A phenylalanine on a loop of an Ig domain-containing protein from Enterobacterales lies among other phenylalanines and a methionine, forming a greasy patch flanked by a strand and a helical arginine. This site is the target of a 91-residue minibinder. Every structure described here is computed, and each change in binding reflects how a predictive model judges that variant's interface, with nothing measured.

The target sequence is MPEQKMEITDEQFANFTGTMFNTSFTKSVSDAPMTEYRQNRLTACFKSKPYVDAAAVIHVQSVTVAPKTATVLVGDTVQLGGSIKPDDATDRSYHWVTEDSGIATVDVSGLVTGIAEGSVKIRLVANDGSVSGEAAITVNNPETVQV

The starting binder is NHVSMRYDPKRGHLYVKGPGDSVANFVKDIKALDFSKFPKEMREAIEMMLLFLEPVGDDLDLITMDHGGYRVIALANKEKNTLTMNVLKLN

Here is the predicted structure of the unmutated complex.
């Protein structure tokens, strides 16, 4: 059990402000994260749950993909990379999306494979709020390359 | 009834002391005391502390609770084998 703030949810003990189990509480919420030992003592005596402070969530603000443009031949690959800001965003997880897999595919690492001649956007999408960045990929047949 | 009670009317401080053998007996003995002469908010704070003491039981070490303008402190002294409850008016 992780160290975490705890909330006493027992209705008859609502709004507890004081100290118990060497832990201070304000309006039934522990003032600091509690050790596993102290959480167990609390839960043995009172209905309680982990307290999640929604105001502490740091949302993703932007996603950047690099390179922003690339050209690849059919059957060849190009590696994309990306970054998420701010660096301390709470959920920094993401996934890659191709807008047309018939033109180019992308794997979980951002490796793009050219499939057929055309142009397509590849996006890096943050799972928090679906903020994204993109790259424009042009796929050429080898015979279309000019000397 | 094995608890003693002392009240300082100048400060509004109440002190209750009893044997440390059983928190359940301490609570029972306090419930048998007459609090009708004290302010309503003070009686409510005492009742709230007694409610907290019941599930904690003999695991009691120290509970401090602010309720209704009063601070209630319940303490187990294992060295002296005593239980105490202090009720202090907050300014």
């Amino acid at each position: 059990m992780p160290e975490q703030k705890m909330e006493i949810t027992d209705e008859q003990f609502a709004n507890f402000t004081g100290t118990m189990f060497n832990t201070s509480f304000t309006k039934s919420v522990s003032d600091a994260p509690m050790t596993e030992y102290r959480q167990n003592r609390l839960t043995a005596c009172f209905k309680s749950k982990p307290y999640v402070d929604a105001a502490a969530v740091i949302h993703v603000q932007s996603v950047t993909v690099a390179p922003k443009t690339a050209t690849v031949l059919v059957g060849d690959t190009v590696q994309l990379g990306g970054s998420i800001k701010p660096d301390d965003a709470t959920d920094r997880s993401y996934h890659w999306v191709t807008e047309d897999s018939g033109i180019a595919t992308v794997d979980v690492s951002g490796l793009v494979t050219g499939i057929a001649e055309g142009s397509v956007k590849i996006r890096l999408v943050a799972n928090d709020g679906s903020v994204s960045g993109e790259a424009a990929i042009t796929v050429n047949n080898p015979e279309t390359v000019q000397v | 009834n094995h608890v003693s009670m002392r009240y300082d009317p100048k400060r509004g401080h109440l002190y209750v002391k009893g044997p440390g053998d059983s928190v359940a007996n301490f609570v029972k003995d306090i419930k048998a005391l007459d609090f009708s002469k004290f302010p309503k908010e003070m009686r409510e704070a005492i009742e709230m502390m007694l409610l907290f003491l019941e599930p904690v039981g003999d695991d009691l070490d120290l509970i401090t609770m602010d309720h209704g303008g009063y601070r209630v402190i319940a303490l187990a002294n294992k060295e002296k084998n005593t239980l105490t409850m202090n009720v202090l008016k907050l300014n």

The binder's second helix covers target Phe13, Phe16, Met20 and Phe46. Its third strand pairs with the target backbone at Thr17 and Thr19, and its Asp59 forms a salt bridge with target Arg41. All substitutions are in the binder, and each round builds on the current lead, initially the starting design.

The first round, Phe52Val/Val56Phe, swaps two helical residues: Phe52 touches all four residues of the patch, and Val56 touches target Phe46. As a result of the swap, much predicted affinity is lost. No reliable binding mode emerges, which suggests that a ring cannot simply be moved one turn along the helix.

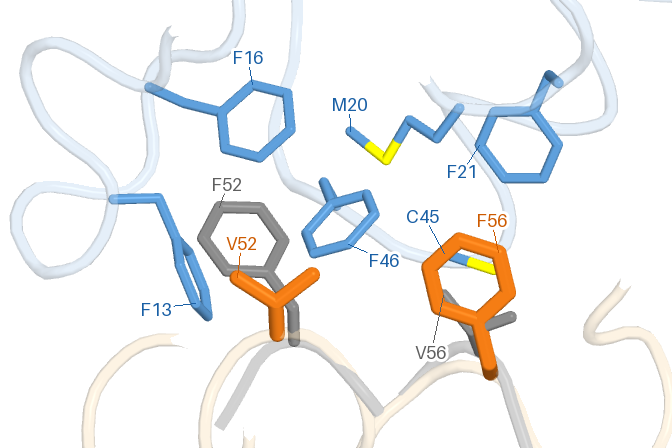
Phe52Val/Val56Phe near target Phe13, Phe16, Met20 and Phe46, with old side chains gray, new ones orange and target residues blue. Dashes in these pictures mark polar contacts in a single prediction; the description keeps to bonds found in a majority of the models.

Phe52Thr/Val56Trp alters the same two contacts. This variant's modelled binding is far weaker than the current lead's. Its placement is uncertain; threonine may cover the patch poorly, or tryptophan may crowd it.

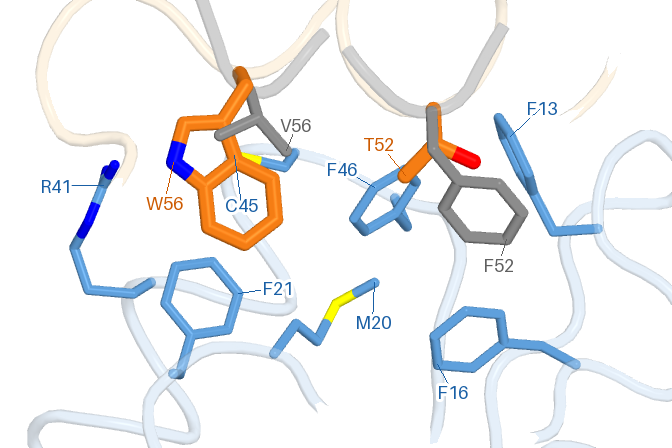
Phe52Thr/Val56Trp near target Phe13, Phe16, Met20 and Phe46.

In Leu51Lys/Val56Ala/Leu62Ile/Ile73Val, Leu51 rests against target Phe13 and Val56 against Phe46, while Leu62 grazes the target strand and Ile73 makes no lasting contact. With these applied, binding should weaken sharply. The model finds no dependable complex, plausibly because one hydrophobic contact becomes charged as another shrinks.

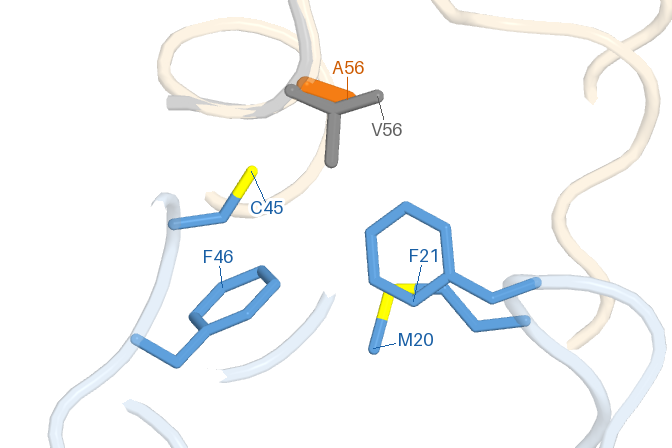
Val56Ala, laid onto the earlier pose, near target Met20, Phe21 and Phe46.

Phe52Met/Asp66Glu changes the ring on the patch and the strand residue paired with target Thr17. The resulting sequence is predicted to bind more tightly and becomes the current lead. Met52 keeps all the ring's partners except Phe46, and Glu66 keeps the backbone bond. Binder Met48 now reaches Phe13, and Thr64 bonds further with Thr19. Flexible methionine may let its neighbours settle, though neither substitution is isolated.

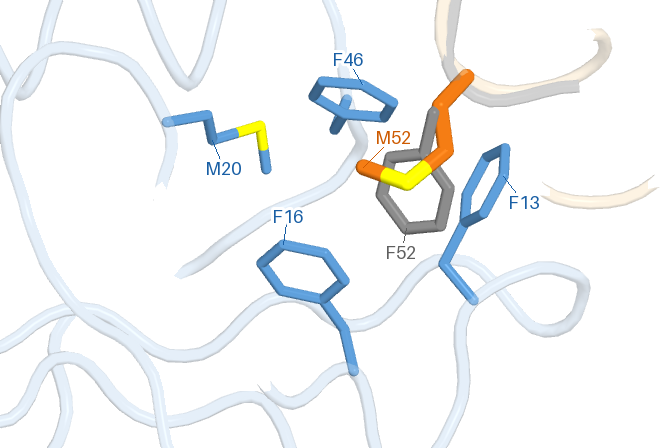
Phe52Met amid target Phe13, Phe16, Met20 and Phe46.

Met48Lys/Leu62Ile replaces that new partner of target Phe13 and the leucine grazing the strand. The pair appears to impair modelled binding. Lys48 only brushes target Gln12 and Ala14, and Ile62 stays marginal, so lost cover over Phe13 is a possible cause.

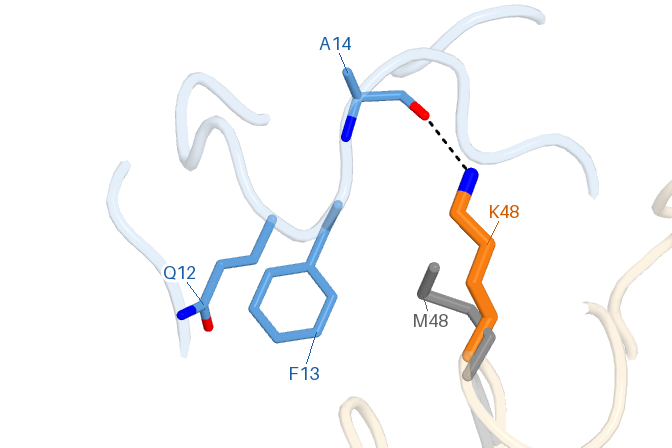
Met48Lys near target Gln12, Phe13 and Ala14.

Glu66Asp/Asn77Asp restores the original partner of target Thr17 and changes a fourth-strand residue away from the interface. Predicted affinity is gained, and both are carried forward. Asp66 makes the same backbone bond and Asp77 has no lasting partner, so the contacts do not explain the gain.

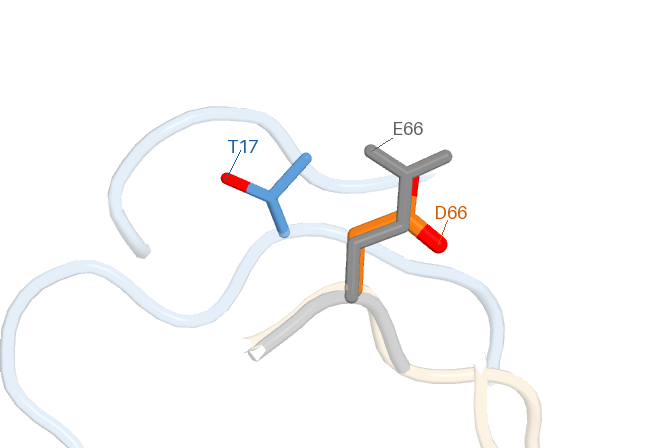
Glu66Asp beside target Thr17.

Leu51Glu/Met52Leu/Leu62Ile/Thr64Asn alters two helical residues on the patch, the marginal Leu62, and the threonine bonded to target Thr19. Computed binding is far weaker than the current lead's. Glu51 lies against Phe13, Leu52 trades Met20 for Phe46, and Asn64 retains only the backbone pairing. A charge beside an aromatic ring and the lost hydrogen bonds could both contribute.

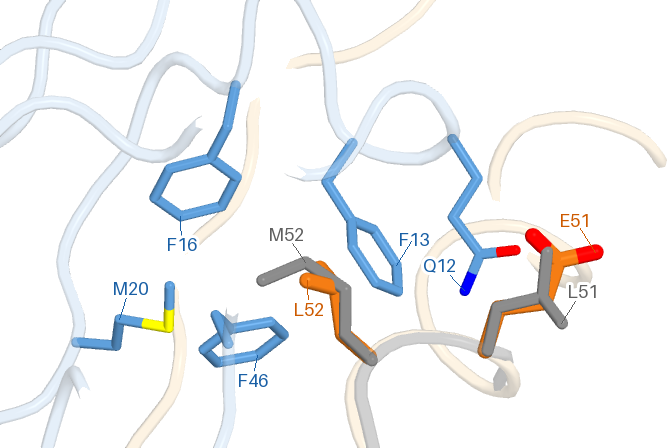
Met52Leu and Leu51Glu near target Gln12, Phe13, Phe16, Met20 and Phe46.

Met52Tyr/Asp59Tyr replaces the methionine on the patch and the salt bridge partner of target Arg41. Binding should weaken. Tyr52 hydrogen bonds to the backbone of Phe13 and reaches Phe46 but leaves Met20, while Tyr59 leans against Arg41 and Cys45. These contacts, with small gains nearby, probably do not repay the lost charge pair.

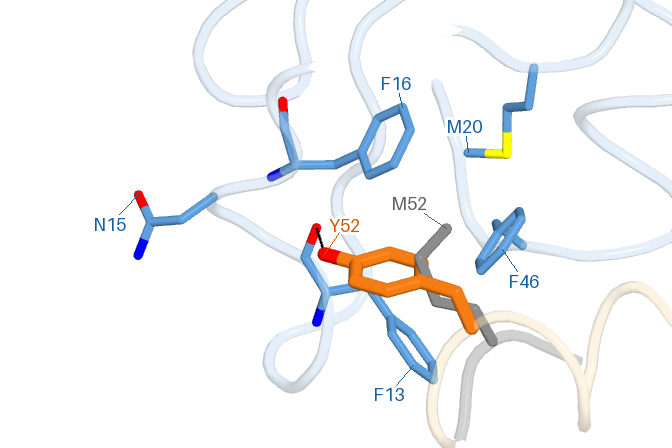
Met52Tyr near target Phe13, Phe16, Met20 and Phe46.

Leu51Tyr/Pro55Ser changes the leucine on target Phe13 and the proline against Cys45 and Phe46. This sequence is expected to bind more loosely. Tyr51 leaves Phe13 for Asp10, Gln12 and Phe46, hydrogen bonding to Asp10. Ser55 keeps only Phe46, and binder Met52 loses Met20. Polar groups seem a poor exchange for hydrophobic cover here.

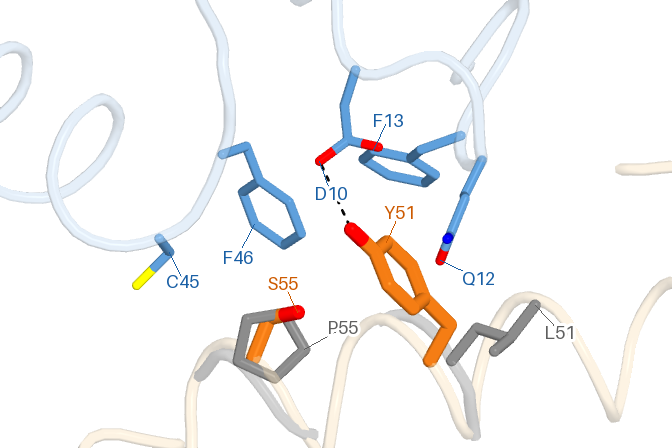
Leu51Tyr/Pro55Ser near target Asp10, Gln12, Phe13, Cys45 and Phe46.

Met52Ile/Ile63Thr changes two residues that both touch target Met20. It appears to impair predicted binding severely. No trustworthy pose results; branching near the helix backbone and a hydroxyl facing Met20 are both plausible liabilities.

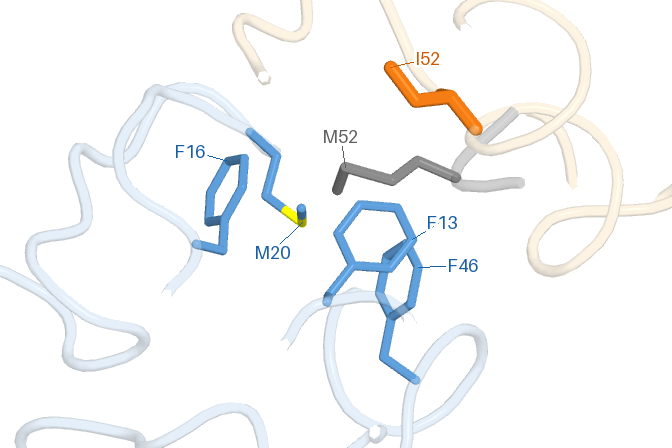
Met52Ile near target Phe13, Phe16, Met20 and Phe46.

Met48Trp/Ile63Val alters the binder's contacts with target Phe13 and Met20, respectively. Predicted affinity is lost. Val63 still meets Met20, but Trp48, like lysine before it, merely skims Gln12 and Ala14, suggesting that neither stands in for methionine against Phe13.

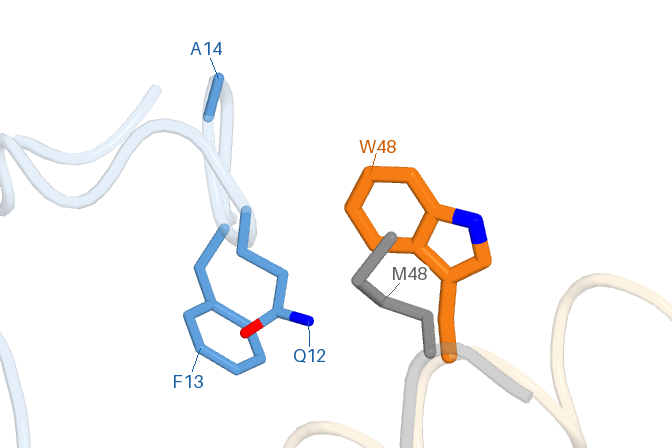
Met48Trp near target Gln12, Phe13 and Ala14.

Met52Trp/Pro55Leu/Met65Val/Asp66Asn changes two helical residues on the patch, the strand methionine against target Phe16, and the partner of Thr17. Modelled binding falls far below the current lead's. The complex is too uncertain to interpret, although two enlarged side chains may overfill the helix face.

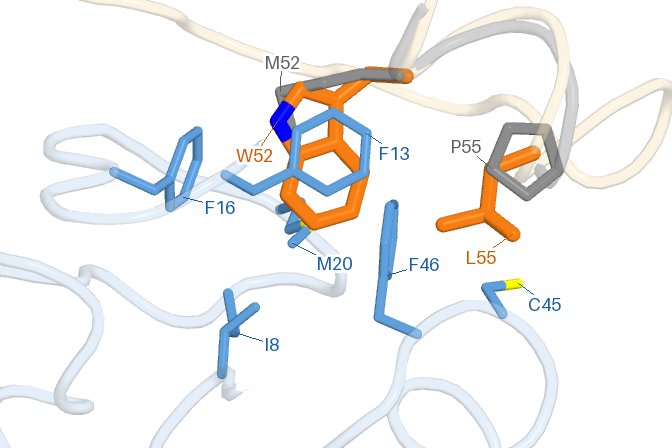
Met52Trp and Pro55Leu, laid onto the earlier pose, near target Phe13, Phe16, Met20 and Phe46.

Met52Lys/Val56Ala replaces the methionine on target Phe13, Phe16 and Met20 and the valine on Phe46. Binding should weaken greatly. The binder adopts a different pose in which neither new residue holds the target, consistent with the cost of burying a charge while trimming a hydrophobic neighbour.

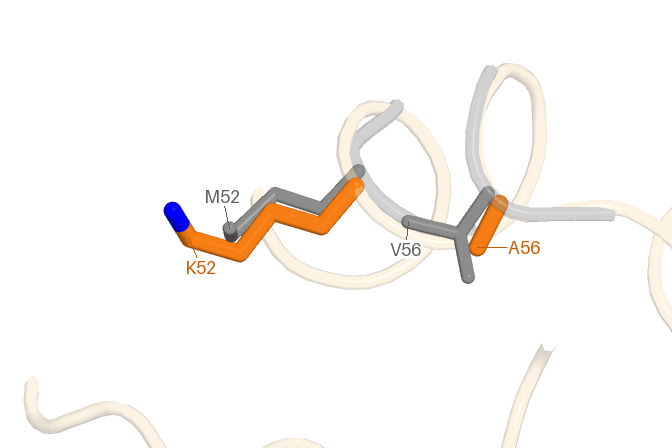
Met52Lys/Val56Ala, with the old binder laid onto the new pose and no target residue close enough to draw.

Met52Gly/Asp66Asn removes that methionine side chain and neutralizes the partner of target Thr17. The sequence is predicted to bind about as tightly as before, and the current lead stands. Gly52 scarcely reaches the patch, Leu51 loses Phe13, and Asn66 keeps the backbone bond. However, binder Met48, Val56 and Met65 gain target Phe16, Phe21 and Phe13, respectively. Neighbours can apparently compensate for a vacancy at position 52.

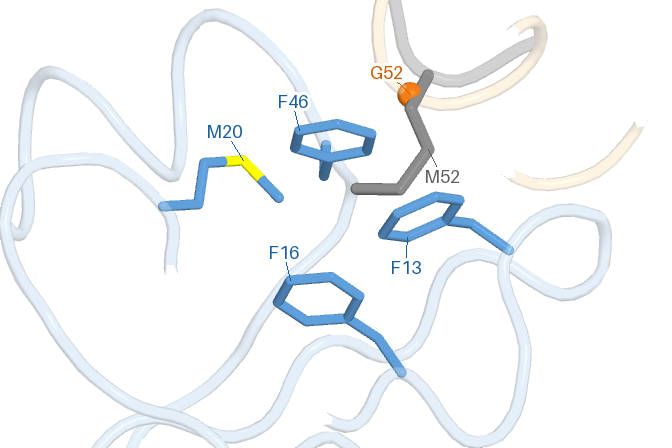
Met52Gly near target Phe13, Phe16, Met20 and Phe46.

Met52Phe/Val56Thr/Ile63Thr/Thr64Ile restores the ring on the patch and changes the residues facing target Phe46, Met20 and Thr19. It appears to impair computed binding heavily. No credible arrangement is found, perhaps because two hydrophobic contacts turn polar while Thr64 loses its hydroxyl.

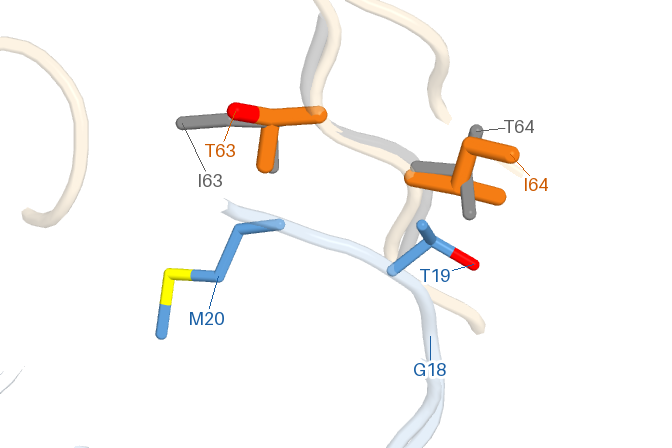
Thr64Ile and Ile63Thr, laid onto the earlier pose, near target Gly18, Thr19 and Met20.

Asn1Gln/Met52Phe/Pro55Ala/Leu62Glu changes the noncontacting first residue, the methionine on the patch, the proline against target Cys45 and Phe46, and the marginal leucine. Predicted affinity is gained, making this the current lead. Phe52 spans the whole patch and Ala55 meets Phe13 and Phe46, while Gln1 stays clear and Glu62 remains peripheral. Binder Val56 gains Phe21, Ile63 gains Phe16, and Asp61 forms a salt bridge with Arg41, although Met48 leaves Phe13 and Thr64 loses its extra bonds. Alanine may seat the helix better than proline, but no single substitution can be credited.

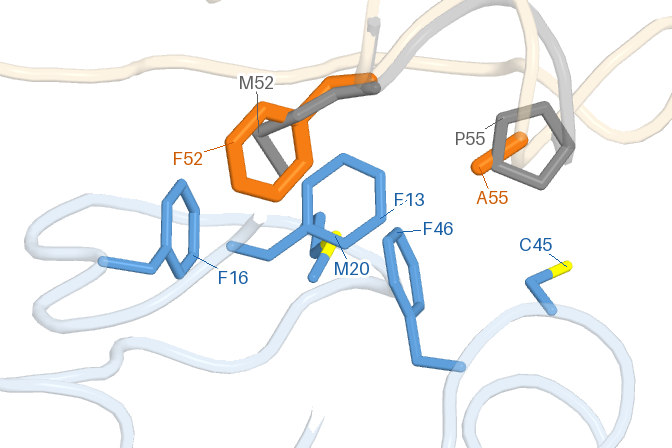
Met52Phe and Pro55Ala near target Phe13, Phe16, Met20, Cys45 and Phe46.

Leu51Trp/Ala55Phe/Ile63Asp/Thr64His alters two helical residues against target Phe13, the isoleucine on Phe16 and Met20, and the partner of Thr19. Its modelled binding is far weaker than the current lead's. No pose is well supported; crowding along the helix and a carboxylate facing Met20 are likely problems.

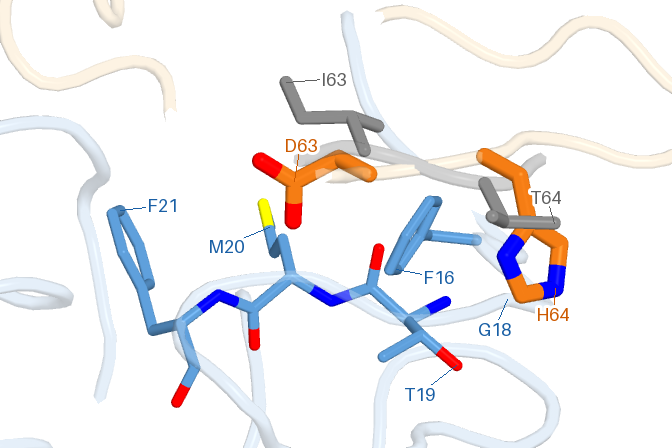
Ile63Asp and Thr64His, laid onto the earlier pose, near target Phe16, Thr19 and Met20.

Leu51Phe/Phe52Leu exchanges the leucine on target Gln12 and Phe13 with the ring spanning the patch. Binding should weaken. Phe51 touches only Phe13, Leu52 misses Met20, and the Asp61 salt bridge disappears, though binder Met48 regains Phe13. The ring seems better placed at 52.

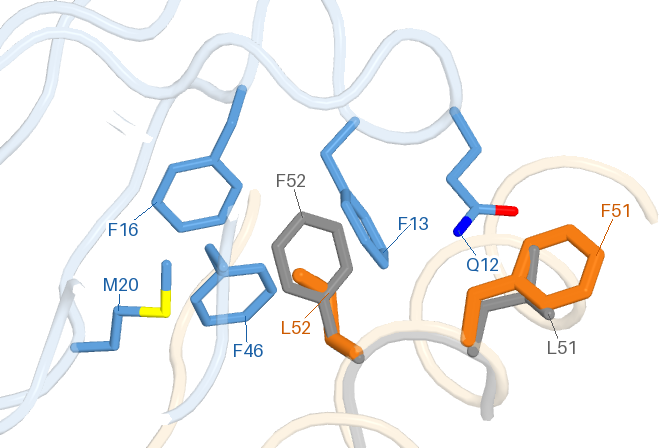
Phe52Leu and Leu51Phe near target Gln12, Phe13, Phe16, Met20 and Phe46.

Phe52Lys/Thr64Pro replaces that ring and the residue paired with target Thr19. The sequence is predicted to bind far more loosely. No convincing complex forms, probably because lysine brings charge to the patch and proline lacks the amide hydrogen used in strand pairing.

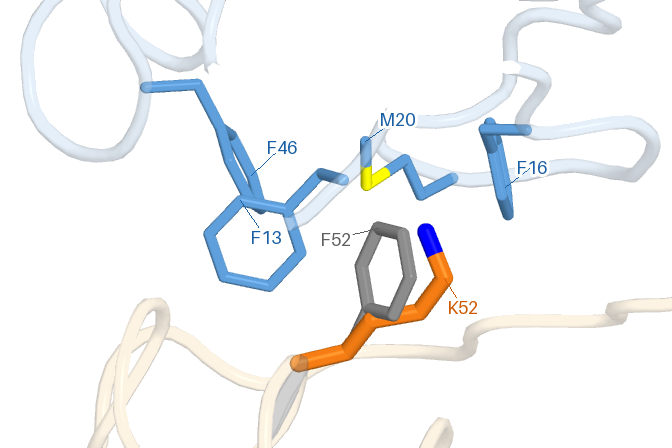
Phe52Lys, laid onto the earlier pose, near target Phe13, Phe16, Met20 and Phe46.

The best design overall comes from round sixteen and differs from the start by Asn1Gln/Pro55Ala/Leu62Glu/Asn77Asp. It is predicted to bind far better than the starting design, with a confidently modelled interface.

Its sequence is QHVSMRYDPKRGHLYVKGPGDSVANFVKDIKALDFSKFPKEMREAIEMMLLFLEAVGDDLDEITMDHGGYRVIALADKEKNTLTMNVLKLN

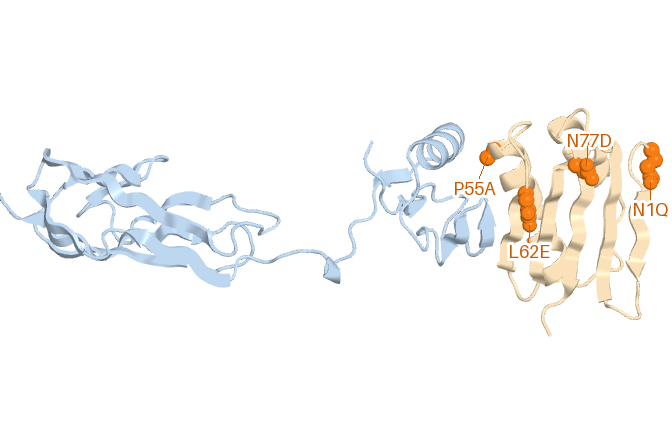
The final complex, with the target pale blue, the binder pale orange and side chains that differ from the start as orange spheres.

The predictions favor a binder that covers target Phe13, Phe16, Met20, Phe21 and Phe46 with well-fitted hydrophobic side chains. On the helix, this means leucine at 51, phenylalanine or methionine at 52 (though glycine is tolerated in one setting), a small alanine at 55 and valine at 56. On the strand, they favor Ile63 and Met65 against the patch, Thr64 paired with target Thr19, and a backbone bond from position 66 to Thr17, which aspartate, glutamate and asparagine all preserve. Aspartates at 59 and 61 complement target Arg41. Because the substitutions come in groups, individual preferences remain inferences. The features to avoid appear to be charge at 51, 52 or 63, bulky rings at 51, 55 or 56, loss of the acid at 59, and replacement of Thr64.